How does a small antibody domain hold on to a surface crowded with carboxylates? The site on this SMI1/KNR4 family protein from Bacteroidales mixes aspartates and glutamates with aromatic rings and exposed backbone. A nanobody must compensate for the water it strips from those charges while also fitting the less polar patches between them. All structures and outcomes here are model predictions, and none has been tested experimentally.

Target: MEQSIPNLFEIVYSNVGGTKYNVEEQKYMDFIPGFLLIHIDEWISHYRKLAQITNNIYFPILCNYSSDYIAMNGLTGEICEIFHDEESIGVLFKDSNHFFKTLVANYKNNVYFLDDDGYLDYDEDKEYEVASQLNPDVAYWKI

Starting nanobody: DVQLQASGGGSVQAGGSLRLSCVASQNVYKFRRPGWYRQVPGSQRERVALIRRRIITYAGSVEGRFTISRDNAKNSIYLQMNNLKPEDSAVYYCRALYRYYYWGQGTQVTVSS

Computed backbone of the complex, before any changes:
Amino acid sequence: MEQSIPNLFEIVYSNVGGTKYNVEEQKYMDFIPGFLLIHIDEWISHYRKLAQITNNIYFPILCNYSSDYIAMNGLTGEICEIFHDEESIGVLFKDSNHFFKTLVANYKNNVYFLDDDGYLDYDEDKEYEVASQLNPDVAYWKI
Amino acid sequence: DVQLQASGGGSVQAGGSLRLSCVASQNVYKFRRPGWYRQVPGSQRERVALIRRRIITYAGSVEGRFTISRDNAKNSIYLQMNNLKPEDSAVYYCRALYRYYYWGQGTQVTVSS
Repeated sequence: MEQSIPNLFEIVYSNVGGTKYNVEEQKYMDFIPGFLLIHIDEWISHYRKLAQITNNIYFPILCNYSSDYIAMNGLTGEICEIFHDEESIGVLFKDSNHFFKTLVANYKNNVYFLDDDGYLDYDEDKEYEVASQLNPDVAYWKI
Repeated sequence: DVQLQASGGGSVQAGGSLRLSCVASQNVYKFRRPGWYRQVPGSQRERVALIRRRIITYAGSVEGRFTISRDNAKNSIYLQMNNLKPEDSAVYYCRALYRYYYWGQGTQVTVSS
């Protein structure tokens, strides 16, 4: 039985096609610091790679150039941080709504900012403050 | 263009201590997963210590003896190695991620009995 596309993907890809820029243009490509939005044309390739890395169903959202992902757990809907060289998976957000609200709040509260070289950077302490307030049930942000 | 340079290696007797340093050409705050790895000739490079936001992980063989840290103002990542054992002898590499993983050139640590 075919699974439907999660609502987050419909919202994002209805408005933008994602990013295909090369490495030299990275400062213009980041959706959040260190991660770019996966282009719709490349999505299936990333989906398959992520399935091999995790041996589970994850729907990729963001990636870097080193096979690390921000992705939705296909069974739980949780938004997770997945690194290719770690077996543990970090649950960051309970669902896509919490992910989106936190992302917007990070921009509004200058958790994300441009550094002196024009790259998107972040204030880790502010990130934890904002994320823990908006995601009180997620242990990742309570440390 | 990012460059990492590791230093601080040397020879010590078992039970001794060393502190490795890794200086980045850019602000290490940009990097999400700074870490230290080590390699003996003929083996694969193994992870020794890693910082992932506020989570720090160590290889089981070094936990309790090694401490990773970073100093963003000095663009530096450190590895304090205490109670060194001959098994810790290796070339130690620092690594950092922002868009790509960048590797230092390595610094030799030799621990004699």

Numbering runs sequentially along each chain and follows no antibody scheme. Mutations always refer to the binder.

The starting design is the first lead. Its CDR2 arginines R52, R53 and R54 reach target E81, E127 and D125, while framework R47 and R70 meet target D85 and E124. In CDR1, R32 hydrogen-bonds to the backbone of target P33. CDR3 lies along target Y65, S66, H84 and Y119.

With R33L, R53N and Y98R, predicted affinity rises. In CDR1, L33 gives up salt bridges to target D85 and E86 but still packs against F83, and binder R47 picks up E86. In CDR2, N53 loses the bridges to target E81 and E127, keeping only packing on Y140. In CDR3, R98 exchanges contacts with target Y119 and L120 for salt bridges to D115 and D121. Charge may be better distributed this way, though no single mutation can be credited. This mutant becomes the current lead.

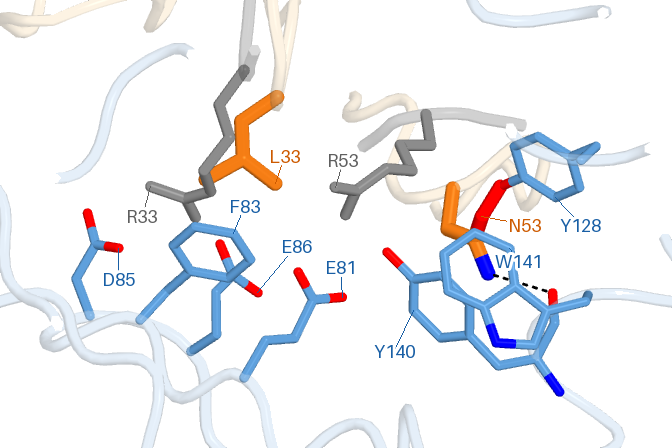
R53N and R33L near target E81, F83, E86 and Y140, with old side chains in gray, new ones in orange and target residues in blue. Each close-up shows one of several predicted models, with close polar atoms joined by dashes; only those that persist from model to model count as bonds in the text.

Q26D, L33M, R54T and Y100F together make the modelled interaction much weaker, leaving no reliable pose. In the lead, CDR2's R54 pairs with target D125, lies against Y128 and I143, and bonds to the I143 backbone. Threonine lacks the reach and charge for this, making it a likelier cause than the milder changes over target F83 and Y65. D26 also brings an acid near target D117.

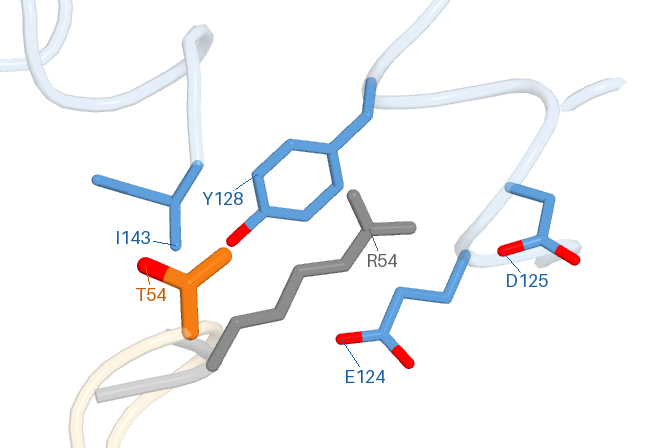
R54T beside target E124, D125, Y128 and I143.

For K30R with R52I, predicted affinity is far lower and the binder's placement is uncertain. K30 in CDR1 rests on target Y122, and arginine preserves its charge. Isoleucine, however, cannot reproduce R52's salt bridge to target E81 or its hydrogen bonds to S88, even if it might still touch F83.

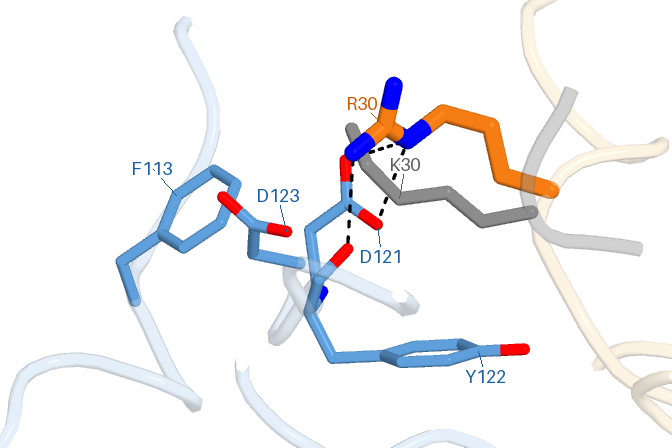
K30R among target F113, D121, Y122 and D123.

The CDR3 pair R98K and Y101R is predicted to be severely damaging, with no dependable complex. Lysine keeps the charge that R98 offers target D115 and D121. Y101 fits against target S66, D68 and H84 and hydrogen-bonds to D68, so a flexible cation may be a poor substitute for its ring, even beside an acid.

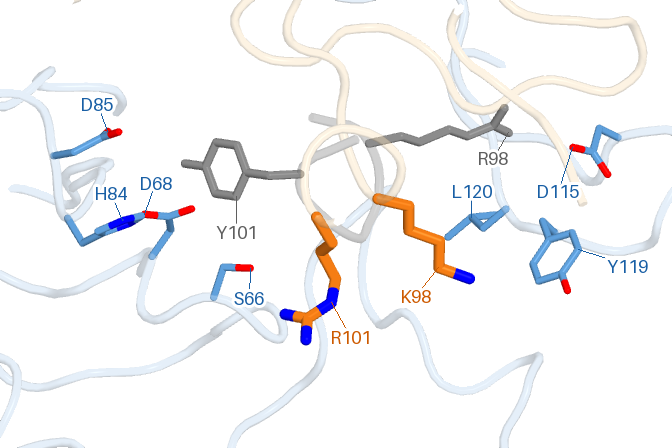
Y101R and R98K with target S66, D68, H84 and D115.

N53G with R98L makes the modelled interaction stronger. G53 only grazes target E124, Y128 and Y140, and L98 merely brushes G34, abandoning the bridges to D115 and D121. The gains appear nearby: binder R52 adds a hydrogen bond to the backbone of target E81, and R54 a backbone bond to Y128. Glycine may let CDR2 settle more closely, although its effect cannot be separated from leucine's. Both mutations enter the current lead.

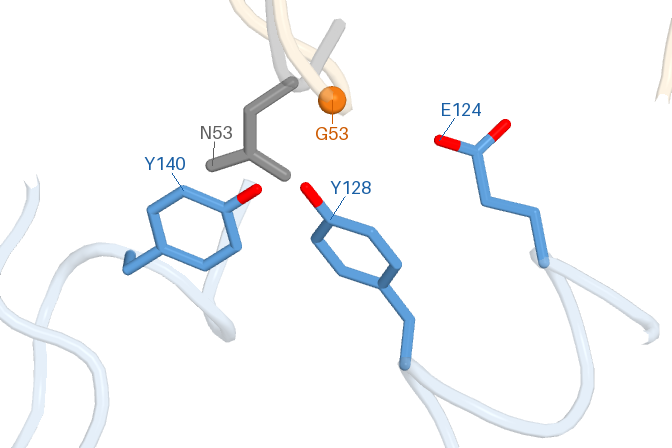
N53G next to target E124, Y128 and Y140.

Predicted affinity falls steeply with R52Y, R95F and R99K, and the model finds no convincing arrangement. The aromatic replacements remove the charges that meet target E81 and, from R95 in CDR3, target D85. Lysine could in principle keep R99's bridge to target D30, so the lost charges are the more obvious suspects.

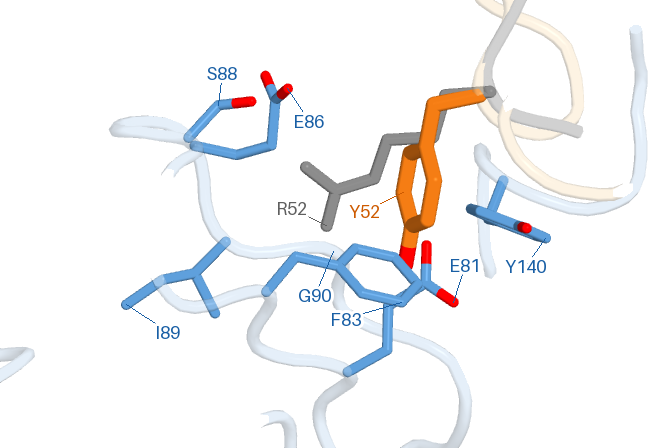
R52Y near target E81, F83, E86 and S88.

Combining R32I, R52W and R54Y gives a far weaker modelled interaction without a settled pose. In the lead, R32 bonds to the backbone of target P33 and packs on F35 and Y122. Like R52 and R54, it combines polar bonding with packing, and bulky neutral residues probably cannot supply both in the same geometry.

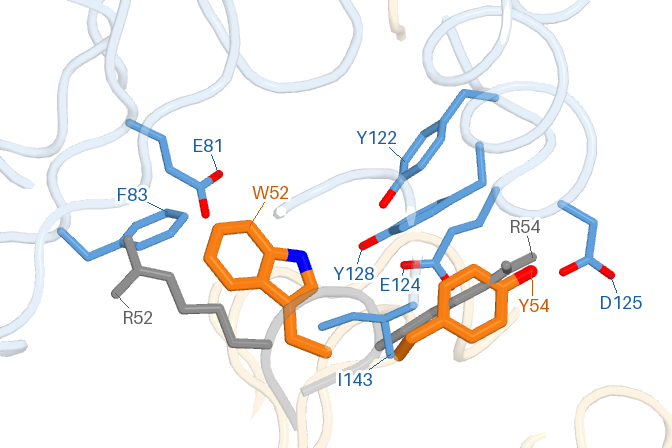
R52W and R54Y with target E81, F83, D125, Y128 and I143.

R32I, L97T and R99K are predicted to be very damaging, and the docking becomes unreliable even with CDR2 intact. Isoleucine has no side-chain donor for the backbone of target P33. Threonine shrinks the hydrophobic surface that L97 in CDR3 presents to target F83, while lysine alters the contact with D30 and Y119.

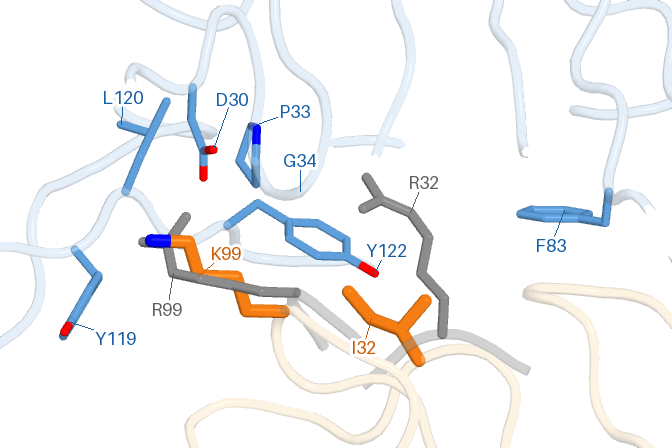
R99K and R32I near target D30, P33, Y119 and Y122.

The mutant carrying R32Y, R52A, L97N and L98S has much lower predicted affinity and no trustworthy pose. L98 contributes little contact, but the other changes disturb the bond to target P33, remove the bridge to E81 and put a polar amide against F83. Any of these could account for the loss.

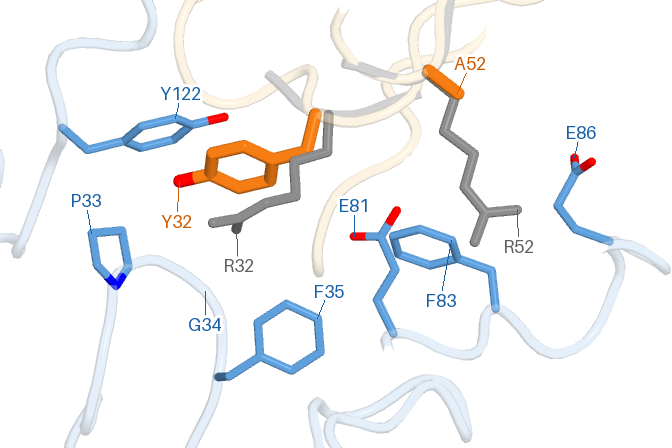
R32Y and R52A beside target P33, F35, E81 and F83.

With K30N, R32K and L50N, the modelled interaction weakens sharply and the binding mode is unresolved. In the current lead, K30 bridges target D115 and D121, which neutral asparagine cannot do. Lysine at 32 keeps the charge but lacks the flat guanidinium that may suit target F35 and Y122. L50 in CDR2 has only glancing contact with target E86.

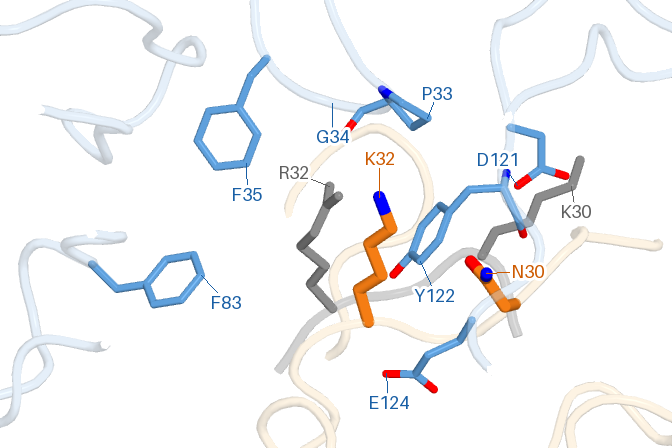
R32K and K30N near target P33, F35, D121 and Y122.

K30I and R52K lower predicted affinity greatly, again without a credible pose. Isoleucine removes the cation beside target D115 and D121. Lysine might still pair with target E81, but is less able to bond with both E81 and S88 at once. Because K30 changes too, this does not prove that lysine fails at 52.

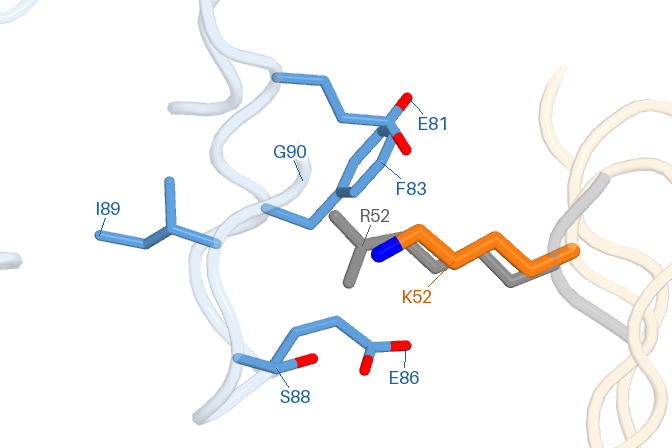
R52K facing target E81, F83, E86 and S88.

R52P, R54G and L97E bring a large fall in predicted affinity. The binder adopts a different pose, with P52 against target Y65, G54 lacking a steady partner, and E97 hydrogen-bonded to target Y122 instead of packing on F83. These contacts apparently do not make up for the lost CDR2 network.

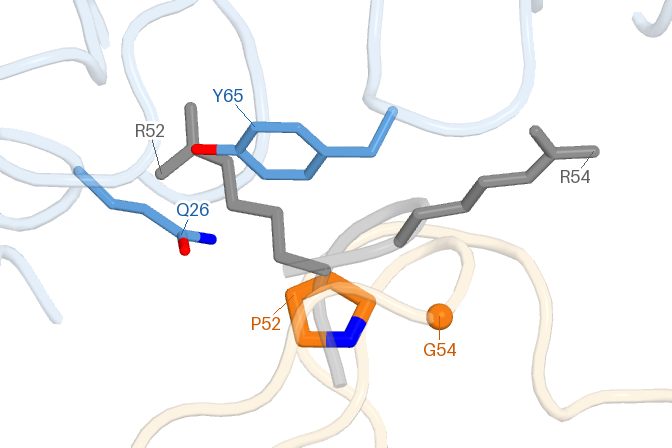
R52P and R54G with target Q26 and Y65.

Y29H plus R52T is predicted to be highly damaging, and no well-defined complex emerges. Y29 in CDR1 only skims target F113, D121 and Y122. Suspicion therefore falls on threonine, which is uncharged and probably too short to span target E81, F83 and S88.

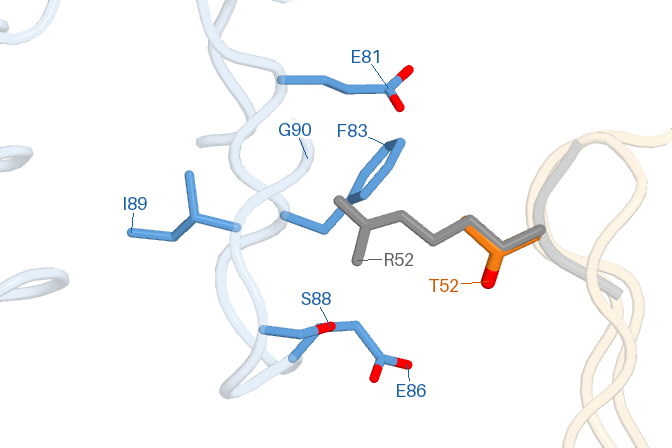
R52T near target E81, F83, E86 and S88.

For Y29N, R54N, R95S and Y100F, the modelled interaction is far weaker and the pose doubtful. R52 remains, but the cations paired with target D125 and D85 are gone. Small polar residues seem unable to replace them, although the changes at peripheral 29 and at 100, over target Y65, may contribute.

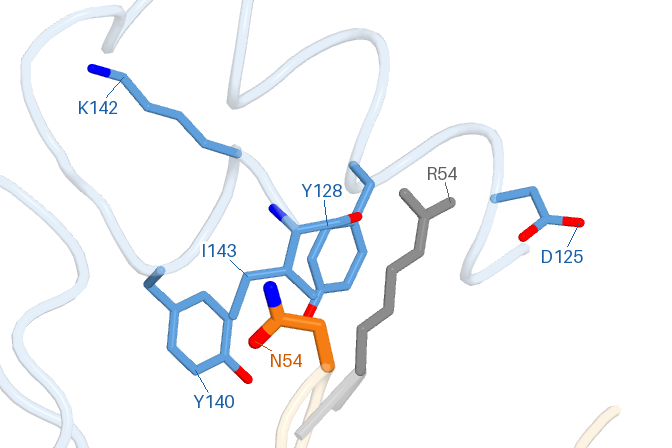
R54N beside target D125, Y128 and I143.

Predicted affinity drops heavily with R32K, L33F, Y100R and Y101F, which leave the binder without a secure placement. F101 lacks the hydroxyl for target D68, and R100 removes a ring from target Y65. F33 may crowd target F83, while K32 changes the donor for the P33 backbone. The individual costs remain unknown.

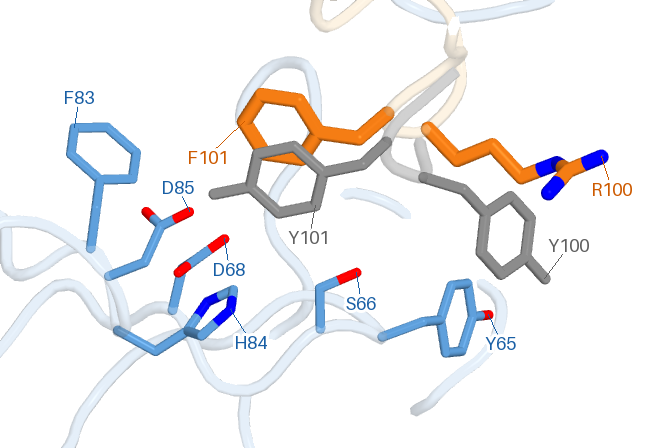
Y101F and Y100R with target Y65, S66, D68 and H84.

Y29H, R32K, G53R and L98S yield much lower predicted affinity. Yet H29 bonds to target D121, and R53 bridges E81 and E127 while packing on Y128, Y140 and W141. Meanwhile, K32 loses the bond to target P33 and makes only faint contacts, and S98 has no stable partner. The loss at 32 may outweigh the gains, or R53 may strain CDR2. Added salt bridges evidently do not guarantee a better prediction.

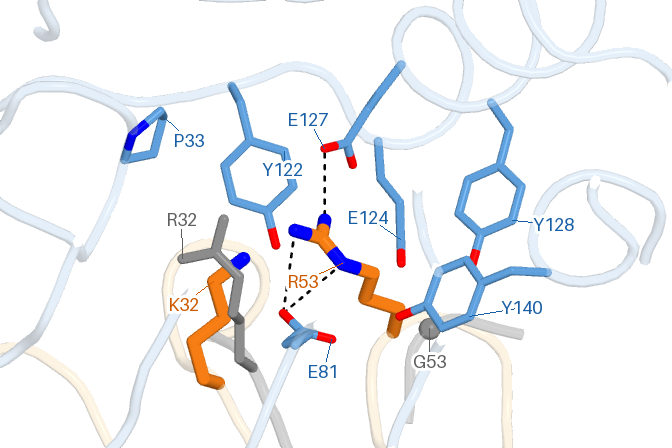
G53R and R32K near target P33, E81, E127, Y128 and Y140.

R52I, G53W, Y100W and Y101L weaken the modelled interaction drastically, and no pose can be trusted. Isoleucine and leucine forfeit polar bonds to target E81, S88 and D68. The tryptophans add bulk near target Y140 and Y65, where it may not fit.

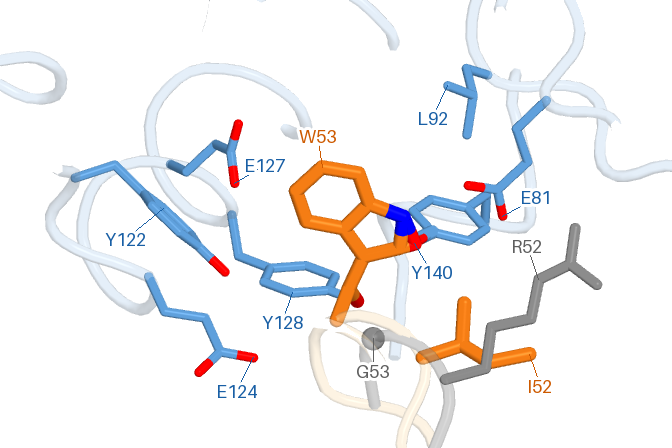
R52I and G53W among target E81, E124, Y128 and Y140.

The set Y29F, T57S, L98R and R99Y is predicted to be advantageous. Y99 replaces a salt bridge to target D30 with a hydrogen bond, packs on D30, G34, Y65 and Y119, and pairs backbone to backbone with Y65. R98 now bonds to the backbone of target L120. Neither F29 nor S57 in CDR2 makes steady contact. Binder R32 loses its packing on target Y122, but K30 gains a backbone bond there and F31 settles on P33 and D121. The better fit of CDR3 is a plausible cause, though not an isolated one. This mutant becomes the current lead.

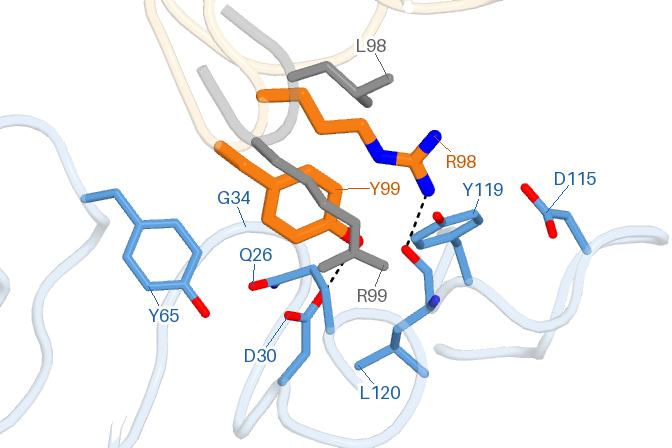
R99Y and L98R near target D30, G34, Y65, Y119 and L120.

That lead is the best design overall, with a confidently modelled interface and far higher predicted affinity than the start. It carries Y29F, R33L, R53G, T57S, Y98R and R99Y.

Final nanobody: DVQLQASGGGSVQAGGSLRLSCVASQNVFKFRLPGWYRQVPGSQRERVALIRGRIISYAGSVEGRFTISRDNAKNSIYLQMNNLKPEDSAVYYCRALRYYYYWGQGTQVTVSS

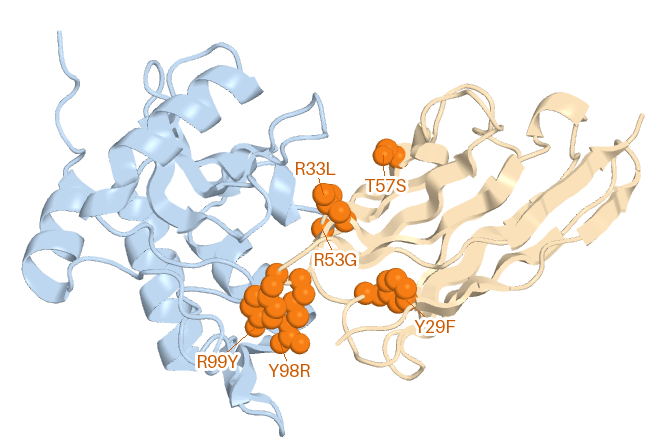
The final complex, with the target in pale blue, the binder in pale orange and side chains that differ from the start as orange spheres.

For this target, the predictions favor arginines that combine hydrogen bonding with packing: R52 at target E81, F83 and S88, R54 at D125, Y128 and I143, and R32 at P33 and F35. Every mutant replacing one of them fares far worse, though always with other mutations present. Binder K30, R47, R70 and R95 supply cations for target D121, E86, E124 and D85. Leucines at 33 and 97 cover target F83, and tyrosines at 99 to 101 line the stretch around target Y65, with hydrogen bonds to D30 and D68.

The predictions also favor a small residue at 53, while 98 accommodates arginine or leucine depending on context. They argue against shortening or neutralizing the central arginines, assuming that lysine is equivalent, putting polar residues against target F83, or adding positive charge simply because an acid is nearby.